User: How can a nanobody grip a site where aromatic side chains, which favor burial, lie beside acidic loops, which favor water? The target is a DUF3277 domain-containing protein from Pseudomonadota.

Target: MELTHVIVPKTSIGGVTIGENISKVQARLSGRYKTENGAHSLTIENGLITAYHDADGIISALSCNADFKGNFENRLWPGMTVADVLKHSRQQVAWSGFVQIDQISGVGLSLPEECDDFDALTDHLDLDFVFNELWVYVF

Starting nanobody: QLQLVESGGGLVQAGGSMRLSCAASGFNLNGFVGWHRQAPGKQRELVAKIIFFKTYFDDSVKGRFTISRDNTKNTVYLQMNSLKVEDTAVYYCAAKFLEGNELYTYWGQGTQVTVSS

Backbone model:
């Protein structure tokens, strides 16, 4: 399996898909990509993509770091700044640790722990603040 | 009908432990769940939250409280250890979820935790 640069809300990052078993994903990546198992995660290429899974190994959420070269519709990517988010969206909503834009569910940028509720994105964050993680989830 | 019910509160001696439960009916607790507390005369404050397997804690409870999820029981637990008198409060769980384009927050009715010296 070769990782892609595609982000699909509620579904996948780089071809790694919610609902798959991490053992099957790890087997497909073996010999091409570095993987590391955590208690509830499969880390791919030092966190380029991380799959979060339940006790049965079923992926329930995904994240990617700022080294991931893909984006969603040229509007969301890991490593974008607050200024970038404001340029590429009309509405920003804080959802318990994530920023969602323009009513697009199932994909968001990871907020700092202390910034989990805002009226405006700039209430607590400077324009040059960098969102280091992008997440895909089904909620 | 949608319900979010806290349980497990009560009286405990300082230094003791207690486990609170937050159980949902009518919807799944598979996203955001937060525990808040409100002491007499104070504003309600976030104590801990869990989203998937990622957890967050207020500095006042870090190292003493843990949070976990049991999807088979549709329940989130707050384990409180090394309790202090200042932990005395009504504890509320809240669940946030997106339905379409709208963010919903649902609150339980609260459970009293009293820590005696």
């Amino acid at each position: 399996m070769e990782l892609t640069h595609v982000i699909v809300p509620k579904t996948s990052i780089g071809g790694v898909t919610i609902g798959e078993n991490i053992s099957k994903v790890q087997a497909r990546l073996s010999g091409r990509y570095k993987t590391e198992n955590g208690a509830h995660s499969l880390t791919i290429e030092n966190g380029l993509i991380t799959a979060y899974h339940d006790a049965d190994g079923i992926i329930s959420a995904l994240s990617c770091n700022a080294d991931f070269k893909g984006n969603f519709e040229n509007r969301l990517w890991p490593g974008m700044t607050v200024a970038d988010v404001l340029k590429h969206s009309r509405q920003q909503v804080a959802w318990s640790g994530f920023v969602q834009i323009d009513q697009i569910s199932g994909v968001g940028l990871s907020l700092p722990e202390e910034c989990d509720d805002f009226d405006a994105l700039t209430d607590h964050l400077d324009l040059d603040f960098v969102f280091n993680e992008l997440w895909v989830y089904v909620f | 009908q949608l319900q979010l019910v806290e349980s497990g509160g009560g009286l405990v001696q300082a230094g003791g432990s207690m486990r609170l439960s937050c159980a949902a009916s009518g919807f799944n607790l598979n996203g955001f769940v937060g525990w808040h507390r409100q002491a007499p005369g104070k504003q309600r404050e976030l104590v801990a939250k869990i989203i998937f397997f990622k957890t967050y804690f207020d500095d006042s409870v870090k190292g003493r409280f843990t949070i976990s999820r049991d999807n088979t029981k549709n329940t989130v637990y707050l384990q409180m250890n090394s309790l202090k008198v200042e932990d005395t409060a009504v504890y509320y769980c809240a669940a946030k979820f997106l339905e379409g384009n709208e963010l919903y927050t649902y609150w339980g009715q609260g459970t009293q935790v009293t820590v005696s010296s």

Reply: It has to cover nonpolar surface without stranding charges, and the starting nanobody has no reliably predicted placement. All structures and binding effects here are computed and would need testing by experiment. Numbering is sequential along each chain, not an antibody scheme.

User: Is the candidate G31M+F53Q+K54W a weaker or stronger partner for the target?

Reply: Weaker, by prediction. With or without these CDR1 and CDR2 substitutions, the binder finds no definite position, so contacts cannot explain the drop.

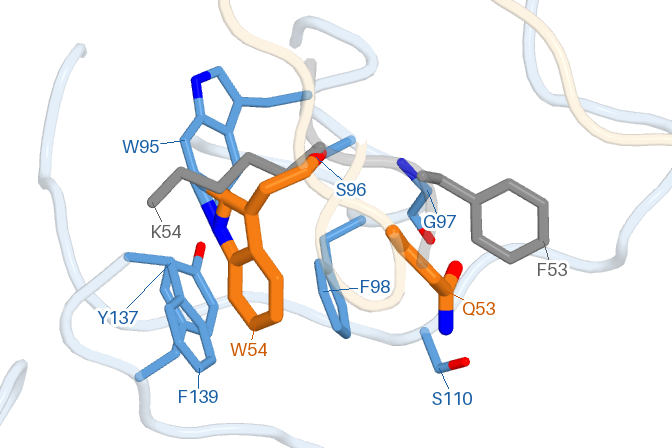
K54W and F53Q near target W95, F98 and Y137, with the old binder overlaid on the new pose, old side chains gray, new ones orange and target residues blue. These views use one predicted model apiece and draw its polar contacts as dashes; the discussion ignores those that don't recur across predictions.

User: Which binds more tightly, N30V+F32L+Y56I or the parent sequence, meaning the best so far?

Reply: Neither; they are predicted to be about equal. Aliphatic side chains at these CDR1 and CDR2 positions leave the placement uncertain, and the parent stays.

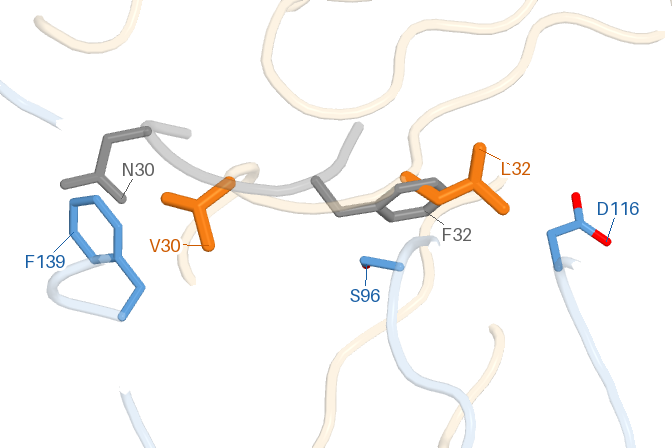
F32L and N30V with target S96, D116 and F139.

User: Is I51P+F52N+L103W favorable for binding?

Reply: No, it is computed to be unfavorable. CDR2 gives up large hydrophobic side chains and CDR3 gains one, but without a dependable pose the cause is unclear.

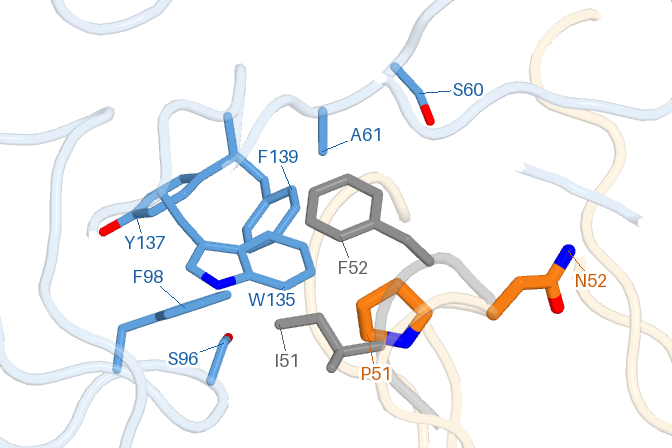
F52N and I51P near target F98, W135 and Y137.

User: Weaker or stronger: the binder with L103R?

Reply: Stronger in the prediction, and it becomes the parent sequence. A defined pose emerges, with this CDR3 arginine lying against target V93, W95 and D117. It hydrogen-bonds to the backbone of target A94 and F118 and forms a salt bridge with target D119. Its long stem and charged tip plausibly suit a mixed surface where leucine offers only hydrocarbon.

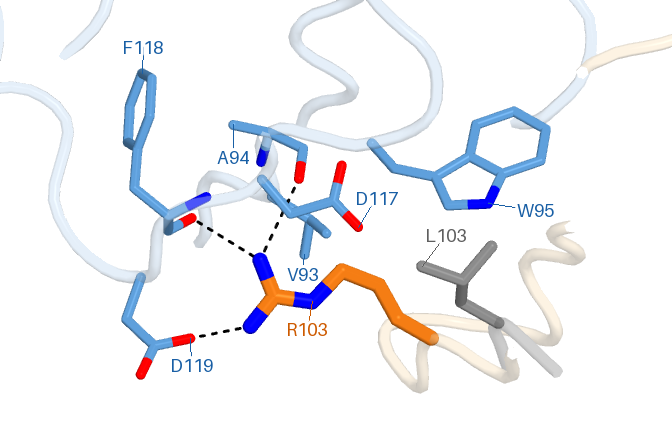
L103R with target V93, W95, D117 and D119.

User: Does G31P+F97T+L98E make a weaker or stronger partner?

Reply: A stronger one, as modelled, and all three carry forward. In CDR3, L98 rests on target V93, W95 and Q100, whereas E98 hydrogen-bonds to target W95, Q100 and S105 and packs against W95 and F139. In CDR1, proline settles onto target F139, which glycine only grazes. Binder T97 loses the backbone hydrogen bond that F97 makes to target W95. The individual contributions are not separated.

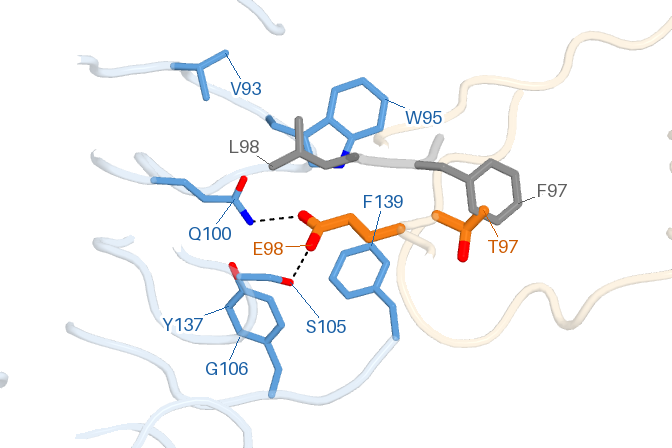
L98E and F97T with target W95, Q100, S105 and F139.

User: Compare R103Y with the parent sequence: which binds more tightly?

Reply: The parent is predicted to. Its arginine now just packs against target W95. Tyrosine keeps that contact and hydrogen-bonds to target Q100, but binder E98 loses its own bond to that glutamine and its packing on the tryptophan. The two side chains may be competing.

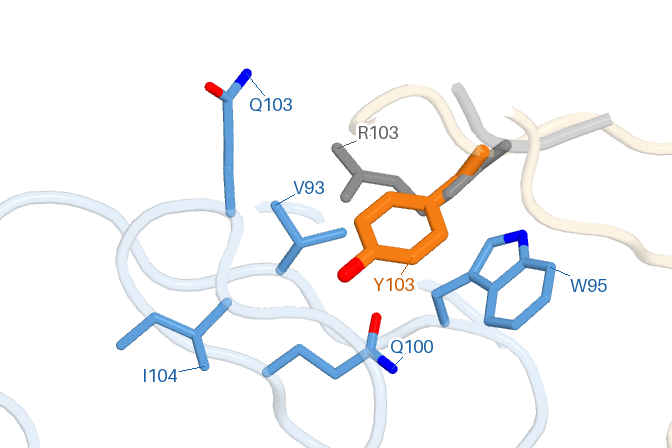
R103Y with target V93, W95 and Q100.

User: Is F53R a favorable substitution?

Reply: No, it is predicted to be strongly unfavorable. In CDR2, F53 lies against target H40 and Y52, and with arginine the binder has no reliable pose at all. A long cation may fit poorly beside those rings.

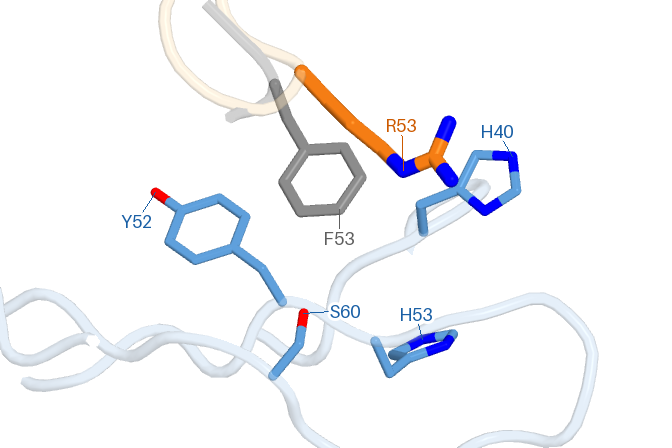
F53R near target H40, Y52 and H53.

User: Weaker or stronger with F53E?

Reply: Weaker, by computation, so phenylalanine stays. Glutamate still reaches target H40 and Y52, but probably covers them less well than a ring does.

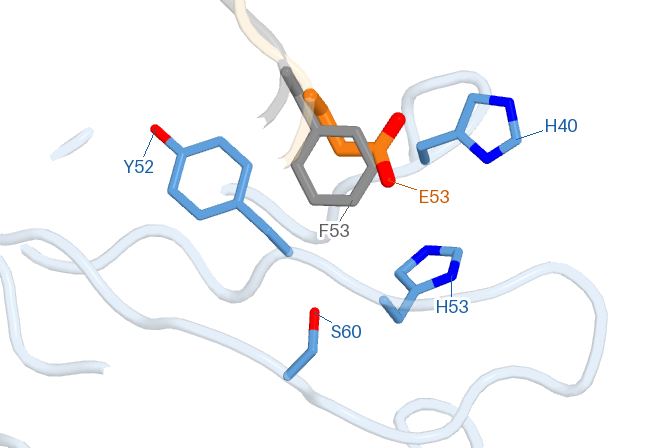
F53E near target H40, Y52 and H53.

User: Is T55N+T97Y+R103V a weaker or stronger candidate?

Reply: Far weaker, the prediction says. Binder positions 55 and 97 lose their faint contacts, although V103 still meets target W95. The pose shifts, taking binder P31 off target F139 and breaking the bonds from binder K49 to the backbone of target E113 and C115. No single substitution can be blamed.

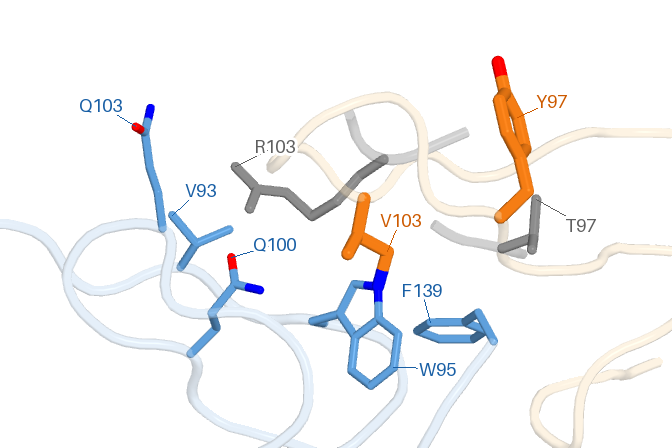
R103V and T97Y with target V93, W95 and F139.

User: Which holds the target more tightly, F32Y+I51L+F53E or the parent sequence?

Reply: The candidate, as modelled, and it becomes the parent. In CDR1, Y32 keeps the contact with target S96 and adds packing and a hydrogen bond to target D116, as a new hydroxyl would allow. Binder L51 touches target F139 as well as F98, while binder E53 keeps target H40 but loses Y52. Since F53E alone does worse, the gain probably comes from its companions or from the combination.

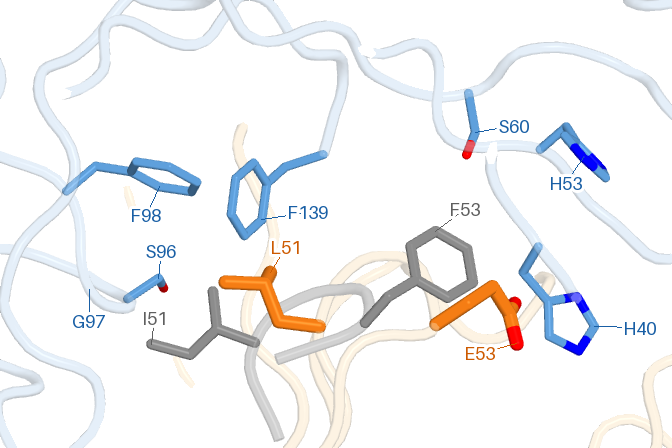
F53E and I51L with target H40, F98 and F139.

User: Would F52S+K54E+T97V favor binding?

Reply: No, a large loss is predicted, and the placement becomes uncertain. Binder F52 nestles among target S60, A61, F98, W135, Y137 and F139, binder K54 leans on target W135, and binder T97 makes only glancing contact. Serine is too small to fill that aromatic patch, a likely cause though not an isolated one.

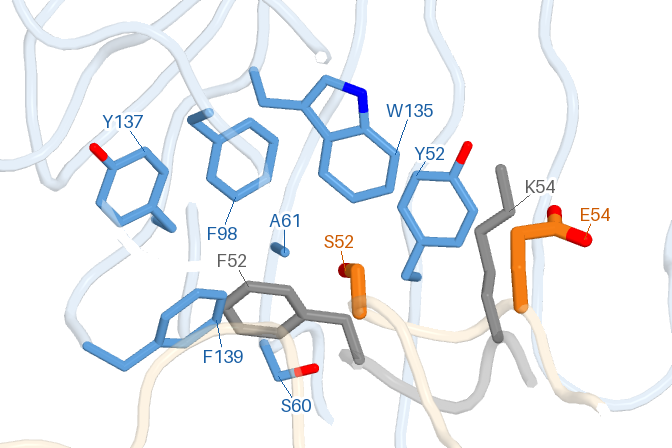
F52S and K54E with target F98, W135, Y137 and F139.

User: Weaker or stronger: the binder with N30G?

Reply: Stronger, by prediction, and it is kept. The CDR1 asparagine only brushes target F139, and glycine makes no lasting contact. Elsewhere, binder Y32 gains target F139, binder E53 gains target H53, and binder T105 hydrogen-bonds to target W95, while binder F52 leaves target S60. Glycine's backbone freedom may help the loops settle.

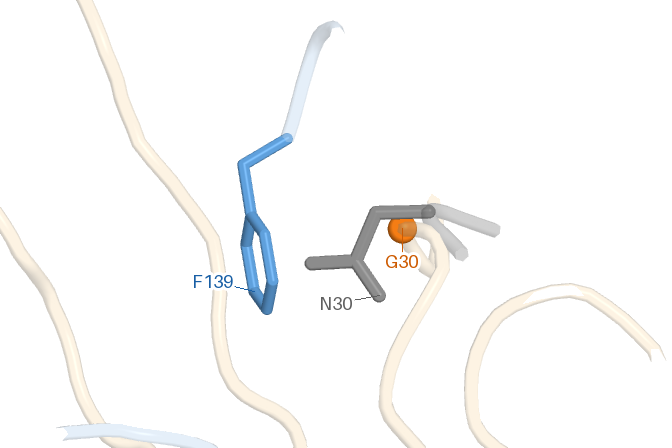
N30G near target F139.

User: Is E98V+G100D+N101D a weaker or stronger partner?

Reply: It is expected to be weaker. Binder V98 rests on target V93 and W95 but lacks glutamate's bond to target Q100. Binder residue 101 switches its hydrogen bond from target S105 to Q103, which binder D100 scarcely reaches. The pose moves, and binder Y32 loses target D116 and F139.

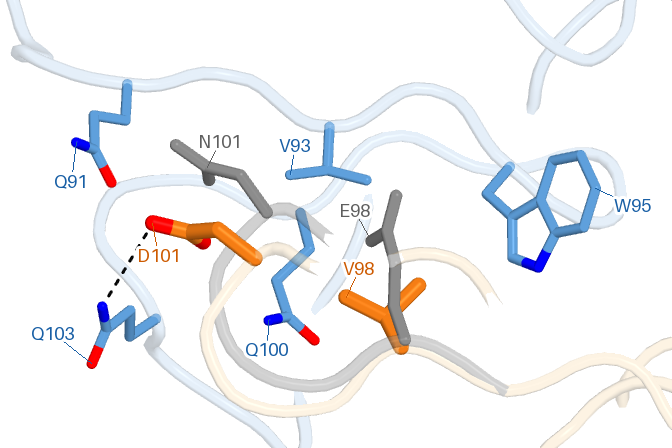
E98V and N101D near target V93, W95 and Q103, with the old binder overlaid on the new pose.

User: Compare N101D alone with the parent sequence: which binds more tightly?

Reply: Neither; they look equivalent in the prediction, so the parent stays. Aspartate keeps the bond to target S105 and adds a salt bridge to target K10. Binder K49 loses its salt bridge to target D116, which may cancel the benefit.

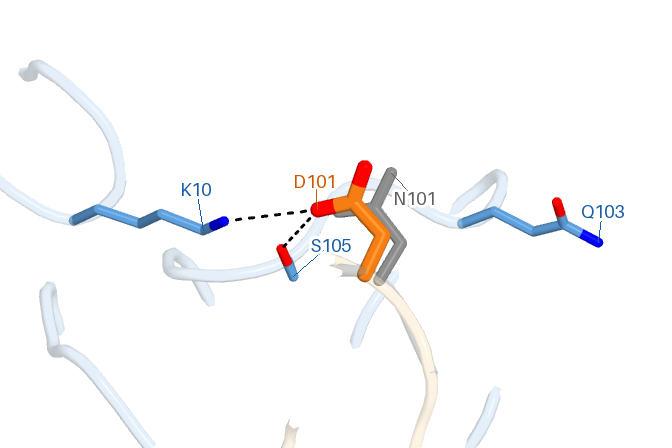
N101D with target K10, Q103 and S105.

User: Is E98V favorable by itself?

Reply: No, its computed effect is strongly unfavorable. Valine again sits on target V93 and W95, giving up target Q100 and F139, and the pose shifts. Like the earlier leucine, it has no polar tip, which suggests that glutamate's hydrogen bonding helps position the binder.

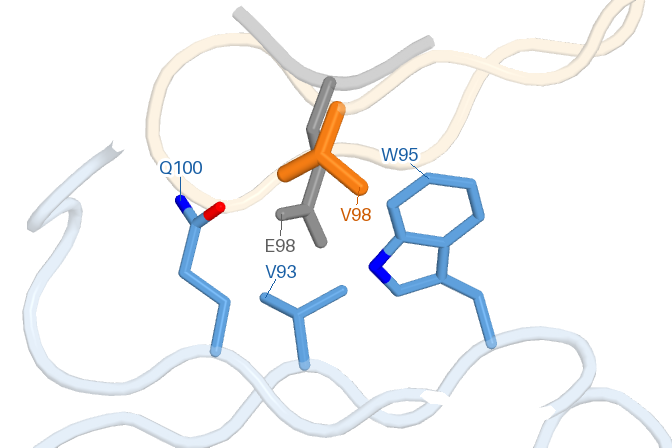
E98V near target V93, W95 and Q100, with the old binder overlaid on the new pose.

User: Weaker or stronger with P31I?

Reply: Far weaker, as modelled. Isoleucine still touches target F139, but binder Y32 loses its packing on target D116 and F139, and binder K49 its salt bridge. Proline's ring may hold CDR1 in a useful shape.

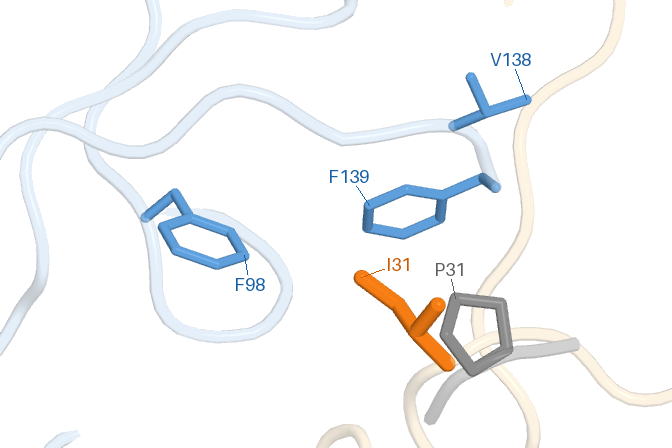
P31I with target F98, V138 and F139.

User: Does E99I+G100D+N101D give a weaker or stronger partner?

Reply: Stronger, by prediction, and it carries forward. Binder D101 forms a salt bridge with target K10 and packs against target S105, whose hydrogen bond passes from binder N101 to E98. Binder I99 and D100 make no stable contact, binder Y32 loses target D116, and binder K49 loses its bond to target C115. N101D alone is neutral, so the contacts do not fully explain the gain.

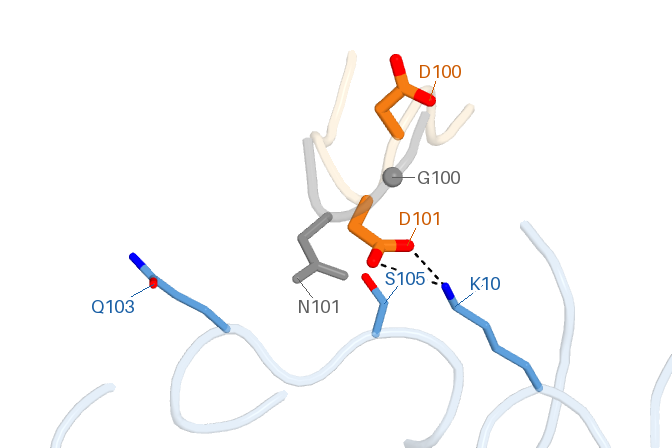
N101D and G100D with target K10, Q103 and S105.

User: Which design is best overall?

Reply: The one carrying N30G+G31P+F32Y+I51L+F53E+F97T+L98E+E99I+G100D+N101D+L103R. It has a confidently modelled interface and is predicted to bind far better than the start.

Final sequence: QLQLVESGGGLVQAGGSMRLSCAASGFNLGPYVGWHRQAPGKQRELVAKILFEKTYFDDSVKGRFTISRDNTKNTVYLQMNSLKVEDTAVYYCAAKTEIDDERYTYWGQGTQVTVSS

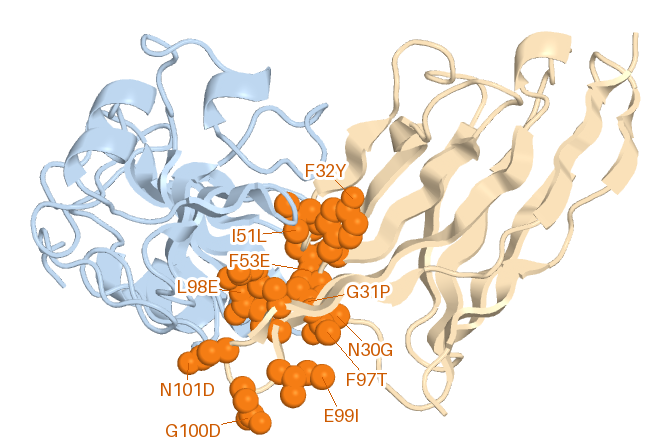
The final complex, with the target pale blue, the binder pale orange and side chains that differ from the start as orange spheres.

User: What does this target want from a binder?

Reply: The predictions favor nonpolar cover for the target's aromatic patch of F98, W135, Y137 and F139, supplied by a ring at binder 52 with L51 and Y32 alongside. In CDR1 they favor a flexible G30 beside a rigid P31.

Around target W95 they favor long side chains with polar tips: binder E98, bonding to target Q100 and S105, and binder R103. The target's acidic loop is met by donors and cations, with binder H36 bonding to target D116, binder K49 to the backbone of target E113, and binder K96 pairing with target D116 and D117. Binder D101 pairs with target K10, though it brings no predicted gain alone.

On the binder, the predictions argue against valine at 98, isoleucine at 31, arginine at 53, tyrosine at 103 and, less certainly, a small polar residue at 52.